User: What surface does this minibinder cover on its target, a DUF1667 domain-containing protein from an Oscillospiraceae bacterium?

Target sequence: MNRELTCIICPKGCLLRVEGNESDLIATGNACPRGAQYAKQECTNPVRTLTTVLRVSNRCDTMVAVKTLRPIPKAAIPAAMAQLRNITVTAPVSIGDTVLDDLFGSPVVVTKGAE

Starting binder: GRIYRFYARVSPDASEAEIDRAQVDLLEEALRRLGLRPSEAKWAHAFADPDPEESSKPIRIEATIEVN

The two are predicted to dock like this:
């Protein structure tokens, strides 16, 4: 493996390089230890906290925002979005409400409700 | 479809609730700037840094909108 990527841990935006085999990766270019961890995670099993919007069945052109409570695999995001796209919620919906119990290892919770 | 990306930063001192709100605000702003109603986007999602242990730096938010 030989990849270059920009660190997103901080606004410094270090240019990182990850080299080696999956079992023995070396990350360079980081200004802090978190950059090296990010680079290796991003090259092997990157994870993201996913935020999206859902339609509200009993409102015209209103949206509810939701997020995964924990980071999920980045590779799972297309499939996660496909599942979430089929979900509508019925107002009222409050911040903190759980929409799904398990989406690729995490509950999905409301971050913007609808009355 | 076409893919558009939008970015924002939040204070490193921002609470989880503030980071959540910033992601929603960026998604809403992105849809508004594209002239899209929520139902007209194929995908709309955002994320923040998955590990914000570098607390002295602004947290970066990326929103992605795909249209049909």
């Amino acid at each position: 493996m030989n990849r270059e990527l920009t660190c997103i841990i901080c606004p410094k935006g270090c240019l990182l390089r990850v080299e080696g085999n999956e079992s023995d990766l070396i990350a360079t270019g980081n200004a802090c230890p978190r950059g090296a961890q990010y680079a290796k995670q991003e090259c092997t099993n990157p994870v993201r906290t996913l935020t999206t919007v859902l339609r509200v069945s009993n409102r015209c052109d209103t949206m509810v925002a939701v997020k995964t409570l924990r980071p999920i695999p980045k590779a799972a995001i297309p499939a996660a979005m496909a599942q979430l796209r089929n979900i509508t919620v019925t107002a009222p919906v409050s911040i903190g409400d759980t929409v799904l119990d398990d989406l690729f290892g995490s509950p999905v919770v409301v971050t913007k409700g609808a009355e | 479809g076409r893919i558009y990306r939008f970015y924002a930063r939040v204070s490193p001192d921002a609470s989880e609730a503030e980071i959540d709100r910033a992601q929603v605000d960026l998604l809403e702003e992105a849809l508004r700037r594209l002239g899209l109603r929520p139902s007209e986007a194929k995908w709309a999602h955002a994320f923040a840094d998955p590990d914000p242990e570098e607390s002295s730096k602004p947290i970066r938010i990326e929103a992605t909108i795909e249209v049909n």

Model: It covers an exposed strand and the surfaces on either side. The binder's second strand runs along target T51 and T52, with side chains reaching target R48, L50, M81 and R85. Its helix lies over target M63, A65, K67 and K112, and a loop meets target D61. All structures and outcomes here are computed predictions, with no experiment to confirm them.

User: Taking that binder as the baseline, what do the mutations E28L, A44R and D49Y do?

Model: Predicted stability is about unchanged. L28 gives up the glutamate's salt bridge to target K112 and its contact with M63, and R44 loses the backbone hydrogen bond to target T52. Y49, like the aspartate, finds no lasting partner. The pose shifts and binder L27 meets target T52, which may compensate.

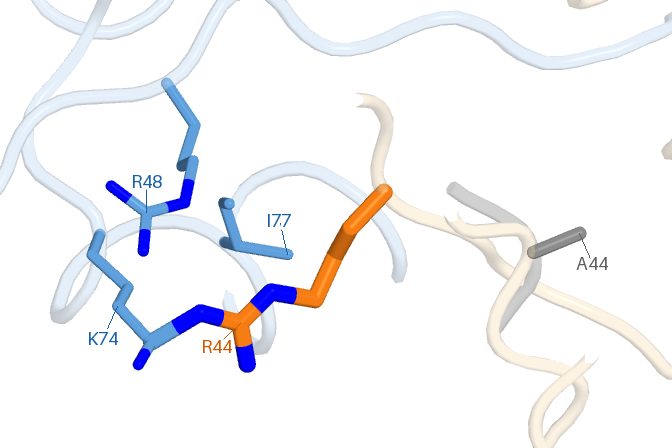
A44R near target R48, K74 and I77, with the old binder laid onto the new pose; old side chains are gray, new ones orange and target residues blue. The close-ups each come from a single predicted structure, whose polar contacts are dashed; a bond that most other predictions lack is treated as absent in the text.

User: What about A46P with D49L?

Model: This variant is far less likely to bind, by the model, and has no reliable placement. Binder A46 pairs backbone to backbone with target T51. Proline lacks an amide hydrogen and fits strands poorly, so it probably disrupts that pairing, though D49L may contribute.

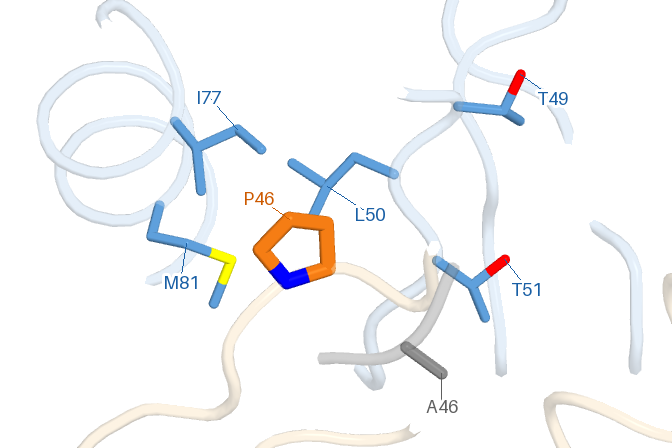
A46P laid onto the earlier pose, with target T49, L50, T51, I77 and M81.

User: And F47G, D49T and P58G?

Model: They leave the complex about as stable in the prediction. Removing the F47 ring loses its contact with target R48, which T49 only brushes, and position 58 stays out of contact. Binder L27 again reaches target T52. The ring seems dispensable in this setting.

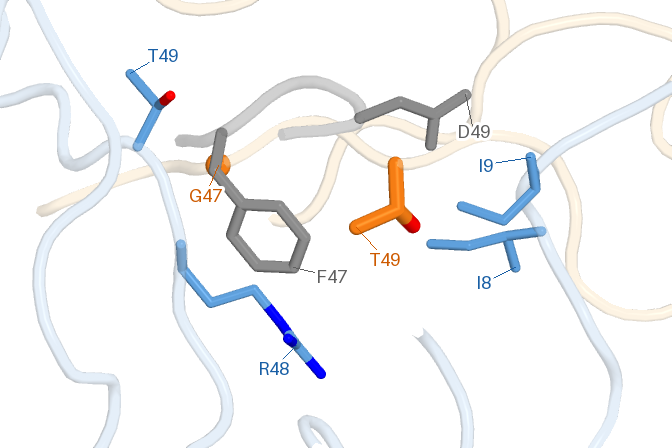
F47G and D49T with target I8, I9, R48 and T49.

User: How do P38M and S39Q fare?

Model: The model finds binding about equally likely. M38 keeps the proline's contact with target M63 and trades D61 for L54 and R55. Q39 hydrogen-bonds to target D61, but binder R37 loses touch with it, so the gains and losses may cancel.

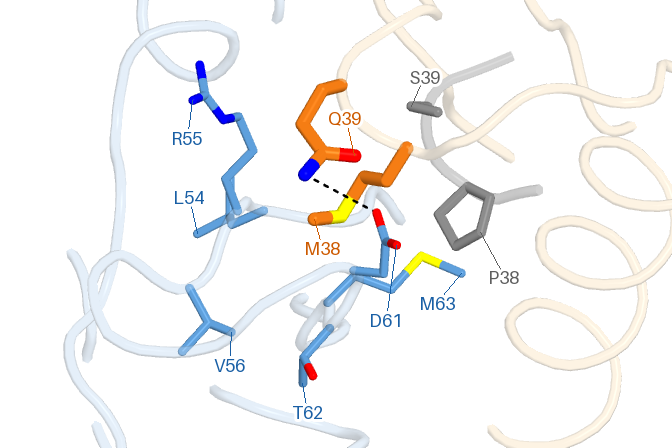
P38M and S39Q with target L54, R55, V56, D61, T62 and M63.

User: What happens with V24Q, K42W and A46Y?

Model: They are predicted to destabilize the complex greatly, leaving no trustworthy pose. In the baseline, V24 rests against target A65 and K112, K42 against R85, and A46 pairs with T51. A polar group at 24 or a bulky ring at 42 or 46 could each disturb the fit.

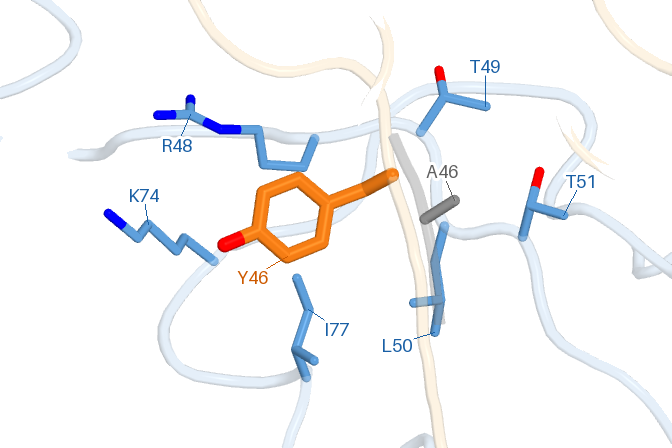
A46Y laid onto the earlier pose, with target R48, T49, L50, T51, K74 and I77.

User: What about Q23K and K42H?

Model: Predicted stability hardly moves. K23 stays against target T51 but lacks the glutamine's hydrogen bond to it. H42 adds a hydrogen bond to target R85, and binder P50 meets target I8, perhaps evening things out.

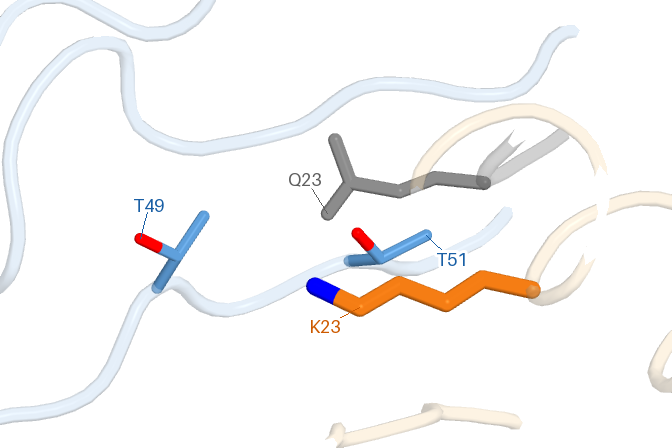
Q23K with target T49 and T51.

User: And D20L with R37Y?

Model: The pair makes binding less likely, by the model. L20 still touches target K67 but loses the aspartate's salt bridge to it and the contact with T111. Y37 lies against target D61, as the arginine does, without a complementary charge. Weaker charge pairing is a plausible cause, despite a new salt bridge from binder D49 to target K74.

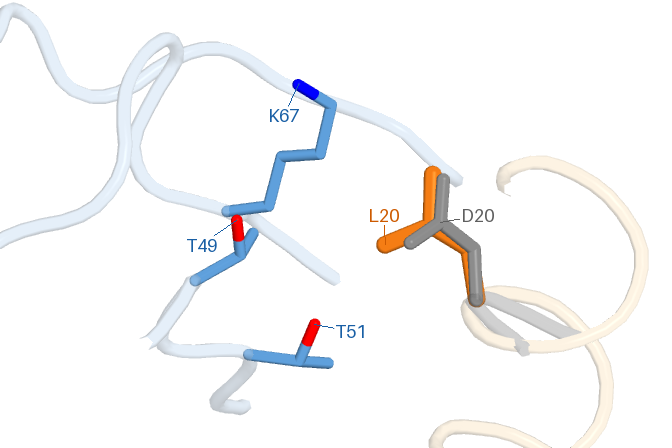
D20L with target T49, T51 and K67, the old binder laid onto the new pose.

User: What do D49E and K57P do?

Model: They are predicted to stabilize the complex greatly, and this variant becomes the baseline. Where D49 has no steady partner, E49 forms salt bridges with target R48 and K74, probably because its extra methylene brings the charge within reach. P57 only grazes target T6, though it might stiffen its loop. Binder H45, F47 and P50 also gain contacts with target I77, K74 and I8, respectively.

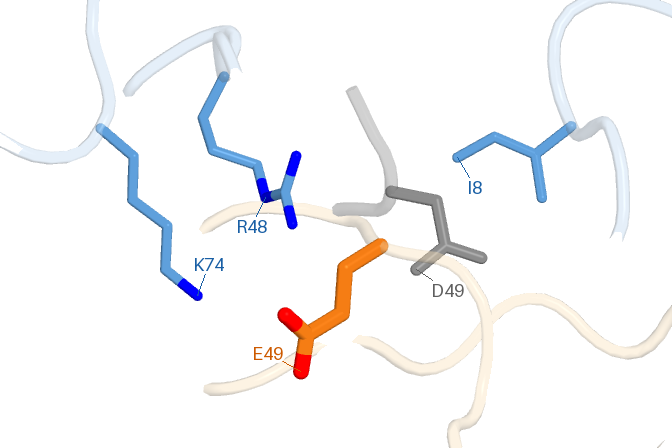
D49E with target I8, R48 and K74, the old binder laid onto the new pose.

User: How about W43Q and H45Y?

Model: By the model, binding becomes more likely, so both mutations carry forward. Y45 touches the same target residues as the histidine, L50, I77 and M81, and its larger ring may cover this hydrophobic patch better. Q43 keeps the tryptophan's contacts with target M81 and R85 but loses A82. An unfavorable approach of binder K42 to target R85, both positive, also disappears.

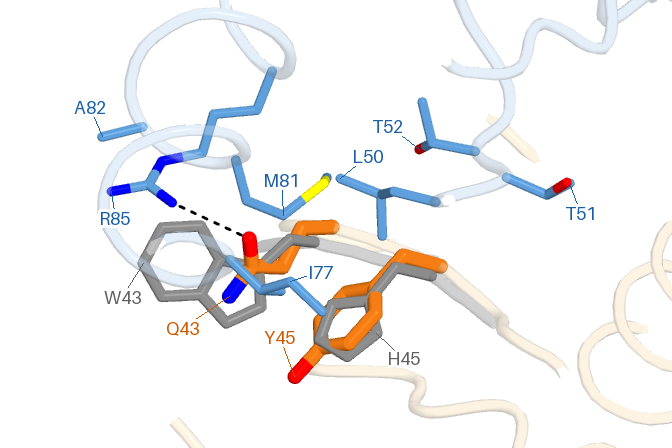
H45Y and W43Q with target L50, T51, T52, I77, M81, A82 and R85.

User: What comes of E28M, A46Q and I59K?

Model: The prediction is a much less stable complex. M28 loses target M63 and K112, and K59 loses the isoleucine's hydrophobic contact with target I8. Q46 keeps the backbone pairing and lies against target T51, yet binder E49 loses its salt bridges. The strand may sit differently, but no single mutation can be blamed.

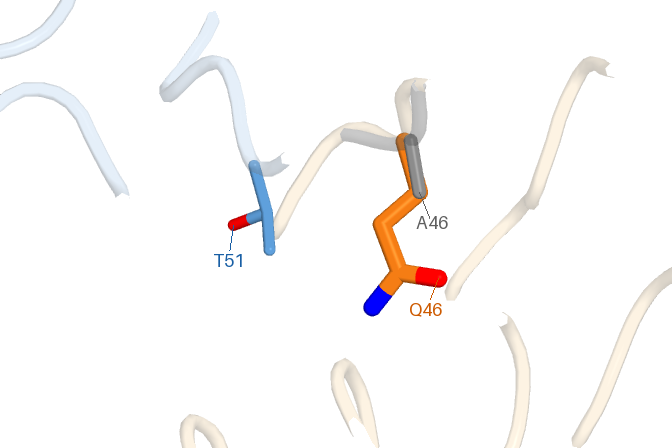
A46Q with target T51.

User: And D13Q with E49K?

Model: This variant is predicted to destabilize the complex. Q13 loses only a faint touch on target P11. K49 forfeits the salt bridges to target R48 and K74, and binder F47 comes away from target K74 and I77. Placing a positive charge beside that basic pair is the likelier cause.

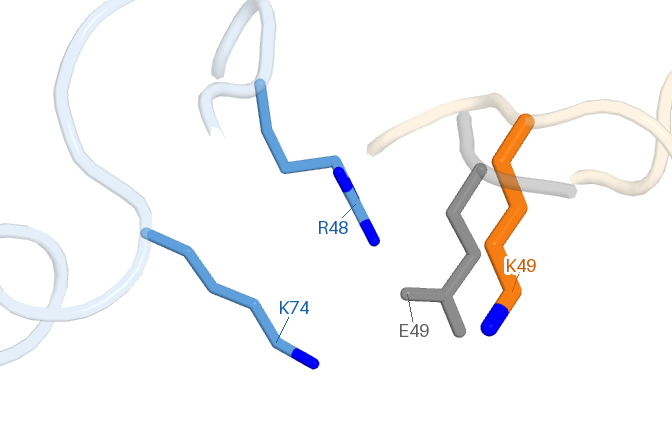
E49K with target R48 and K74.

User: What about L31K and A46F?

Model: Binding is far less likely, by the model, which cannot place the binder with confidence. L31K puts a charge where leucine meets hydrophobic target M63, and A46F adds bulk at the pairing with target T51. Every variant replacing A46 fares much worse, suggesting that it needs to stay small, although each carries other mutations.

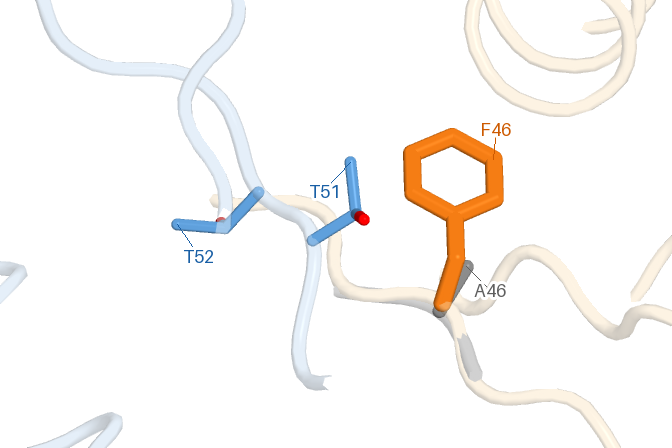
A46F with target T51 and T52.

User: How do E28N and S39Q compare with the baseline?

Model: They come out about level in predicted stability. N28 loses target M63 and K112, while Q39 exchanges the serine's backbone hydrogen bond to target R55 for a light touch on D61. Binder P58 gains target T6. As with E28L, the salt bridge at 28 appears expendable.

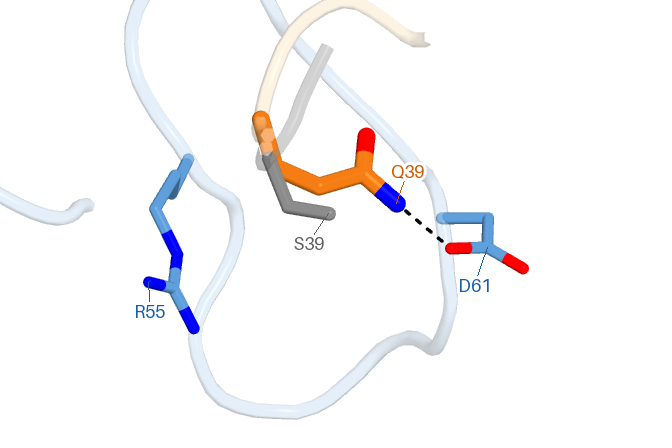
S39Q with target R55 and D61.

User: And S39E with A41D?

Model: The modelled likelihood of binding stays much the same. D41, replacing an alanine that skims target R55, forms a salt bridge with target R85. E39 loses the bond to R55 and sits near the like-charged target D61, which binder R37 no longer touches. Attraction and repulsion may offset each other.

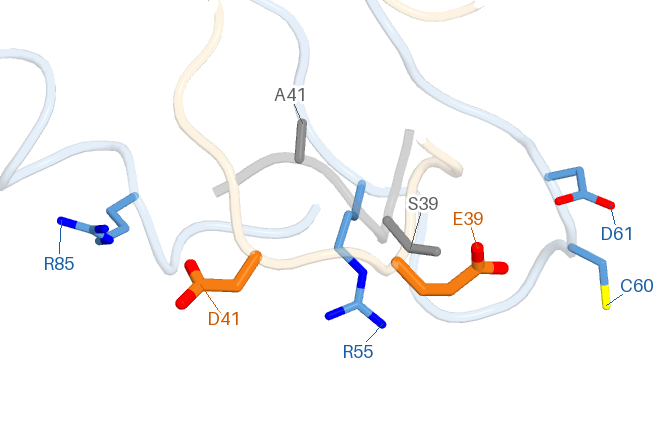
S39E and A41D with target R55, C60, D61 and R85.

User: What do Q23K, P50M and E54Q do?

Model: Together they are predicted to stabilize the complex, and they join the baseline. K23 swaps a hydrogen bond to target T51 for one to the backbone of T49. Proline at 50 touches only target I8, whereas the longer, flexible methionine also reaches L5 and T6. Q54 hydrogen-bonds to the backbone of target E4, where glutamate has no steady contact. Since Q23K with K42H changes little, the wider hold on the target's N-terminal stretch may matter more.

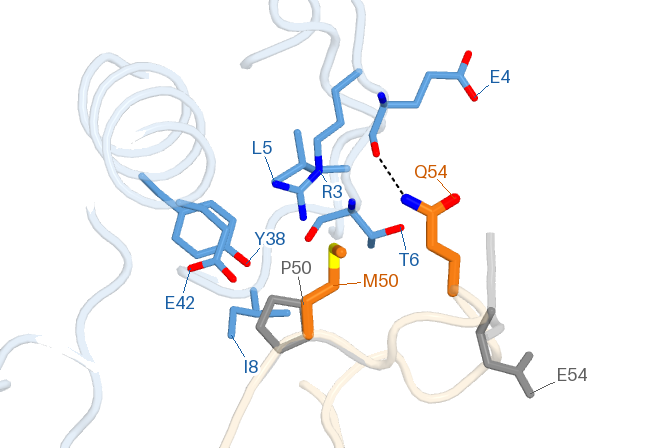
P50M and E54Q with target R3, E4, L5, T6, I8, Y38 and E42.

User: What about E28D and F47D?

Model: A large destabilization is predicted. D28 keeps the salt bridge to target K112 but loses M63. D47 still touches target R48 but loses the ring's contacts with K74 and I77, and binder E49 and M50 lose some packing too. Unlike in the starting design, where F47G is tolerated, the ring here covers more surface, which may explain the cost.

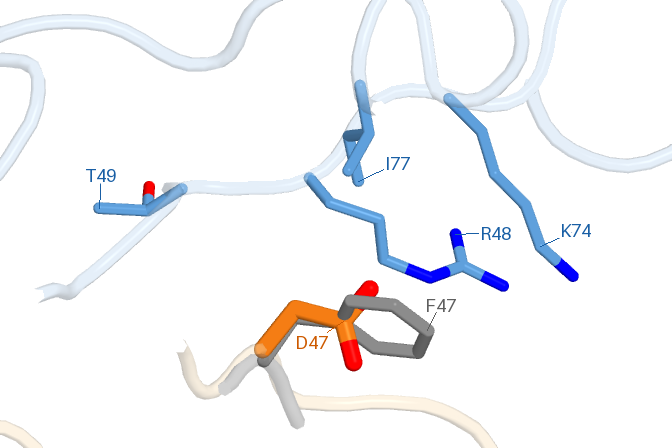
F47D with target R48, T49, K74 and I77.

User: And V10L with K23Q?

Model: The model makes this variant far less likely to bind. Q23 trades the bond to the target T49 backbone for its original one to T51. Neither residue at 10 holds a target contact, yet binder D13 loses target P11, and M50 loses target L5 and T6. Leucine might disturb the binder's own packing, but the contacts do not settle why the drop is so large.

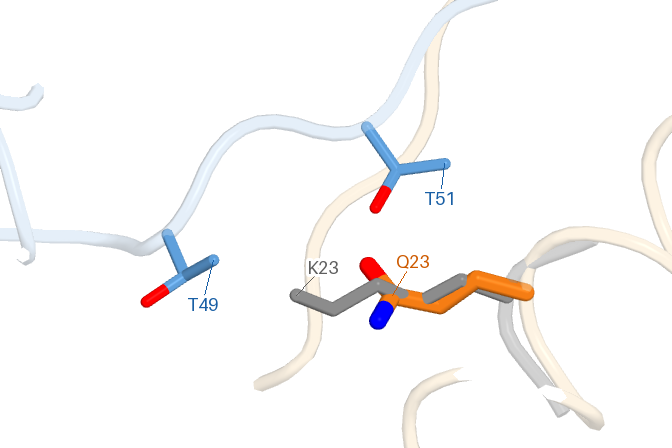
K23Q with target T49 and T51.

User: How do R37A and Y45K fare?

Model: They are predicted to destabilize the complex sharply. A37 loses the arginine's salt bridge to target D61. K45 still meets target L50 and M81 but loses I77, and brings a charge to a hydrophobic patch. Binder K23 also loses its bond to target T49, and F47 its contact with target K74. Either mutation could be responsible.

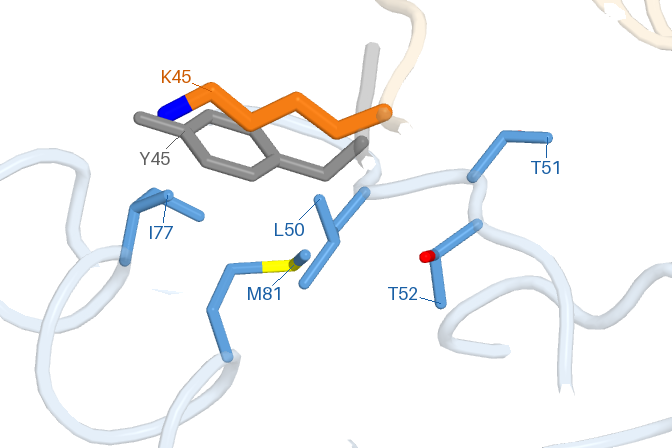
Y45K with target L50, T51, T52, I77 and M81.

User: Which design is best overall?

Model: The one carrying Q23K, W43Q, H45Y, D49E, P50M, E54Q and K57P. By the model, it is far more likely to bind than the start, and its interface is confidently predicted.

Final binder: GRIYRFYARVSPDASEAEIDRAKVDLLEEALRRLGLRPSEAKQAYAFAEMDPEQSSPPIRIEATIEVN

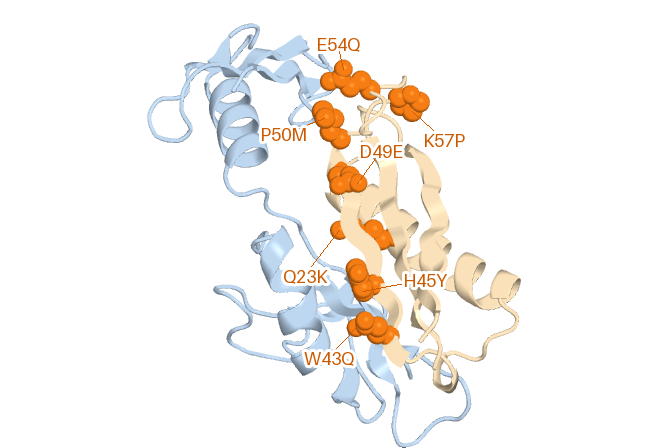
The final complex, with the target pale blue, the binder pale orange and side chains that differ from the start as orange spheres.

User: So what does this target want from a binder?

Model: Mutations come in groups, so individual roles are inferred. The predictions favor a strand whose backbone bonds to target T51 and T52, with alanine at binder position 46. Along that strand, they favor tyrosine at 45 over target L50, I77 and M81, phenylalanine at 47 against R48, K74 and I77, and glutamate at 49 to reach R48 and K74. Methionine at 50 and isoleucine at 59 suit the surface around target I8.

Around this core, the predictions favor an acid at binder 20 for target K67, arginine at 37 for target D61, and hydrophobic residues at 24 and 31 for target A65 and M63. The best design also has hydrogen bonds from K23, Q43 and Q54, while positions 28 and 39 tolerate some change. The predictions argue against proline or bulk at 46, a positive charge at 49, charges at 31, 45, 47 or 59, and combining V10L with K23Q.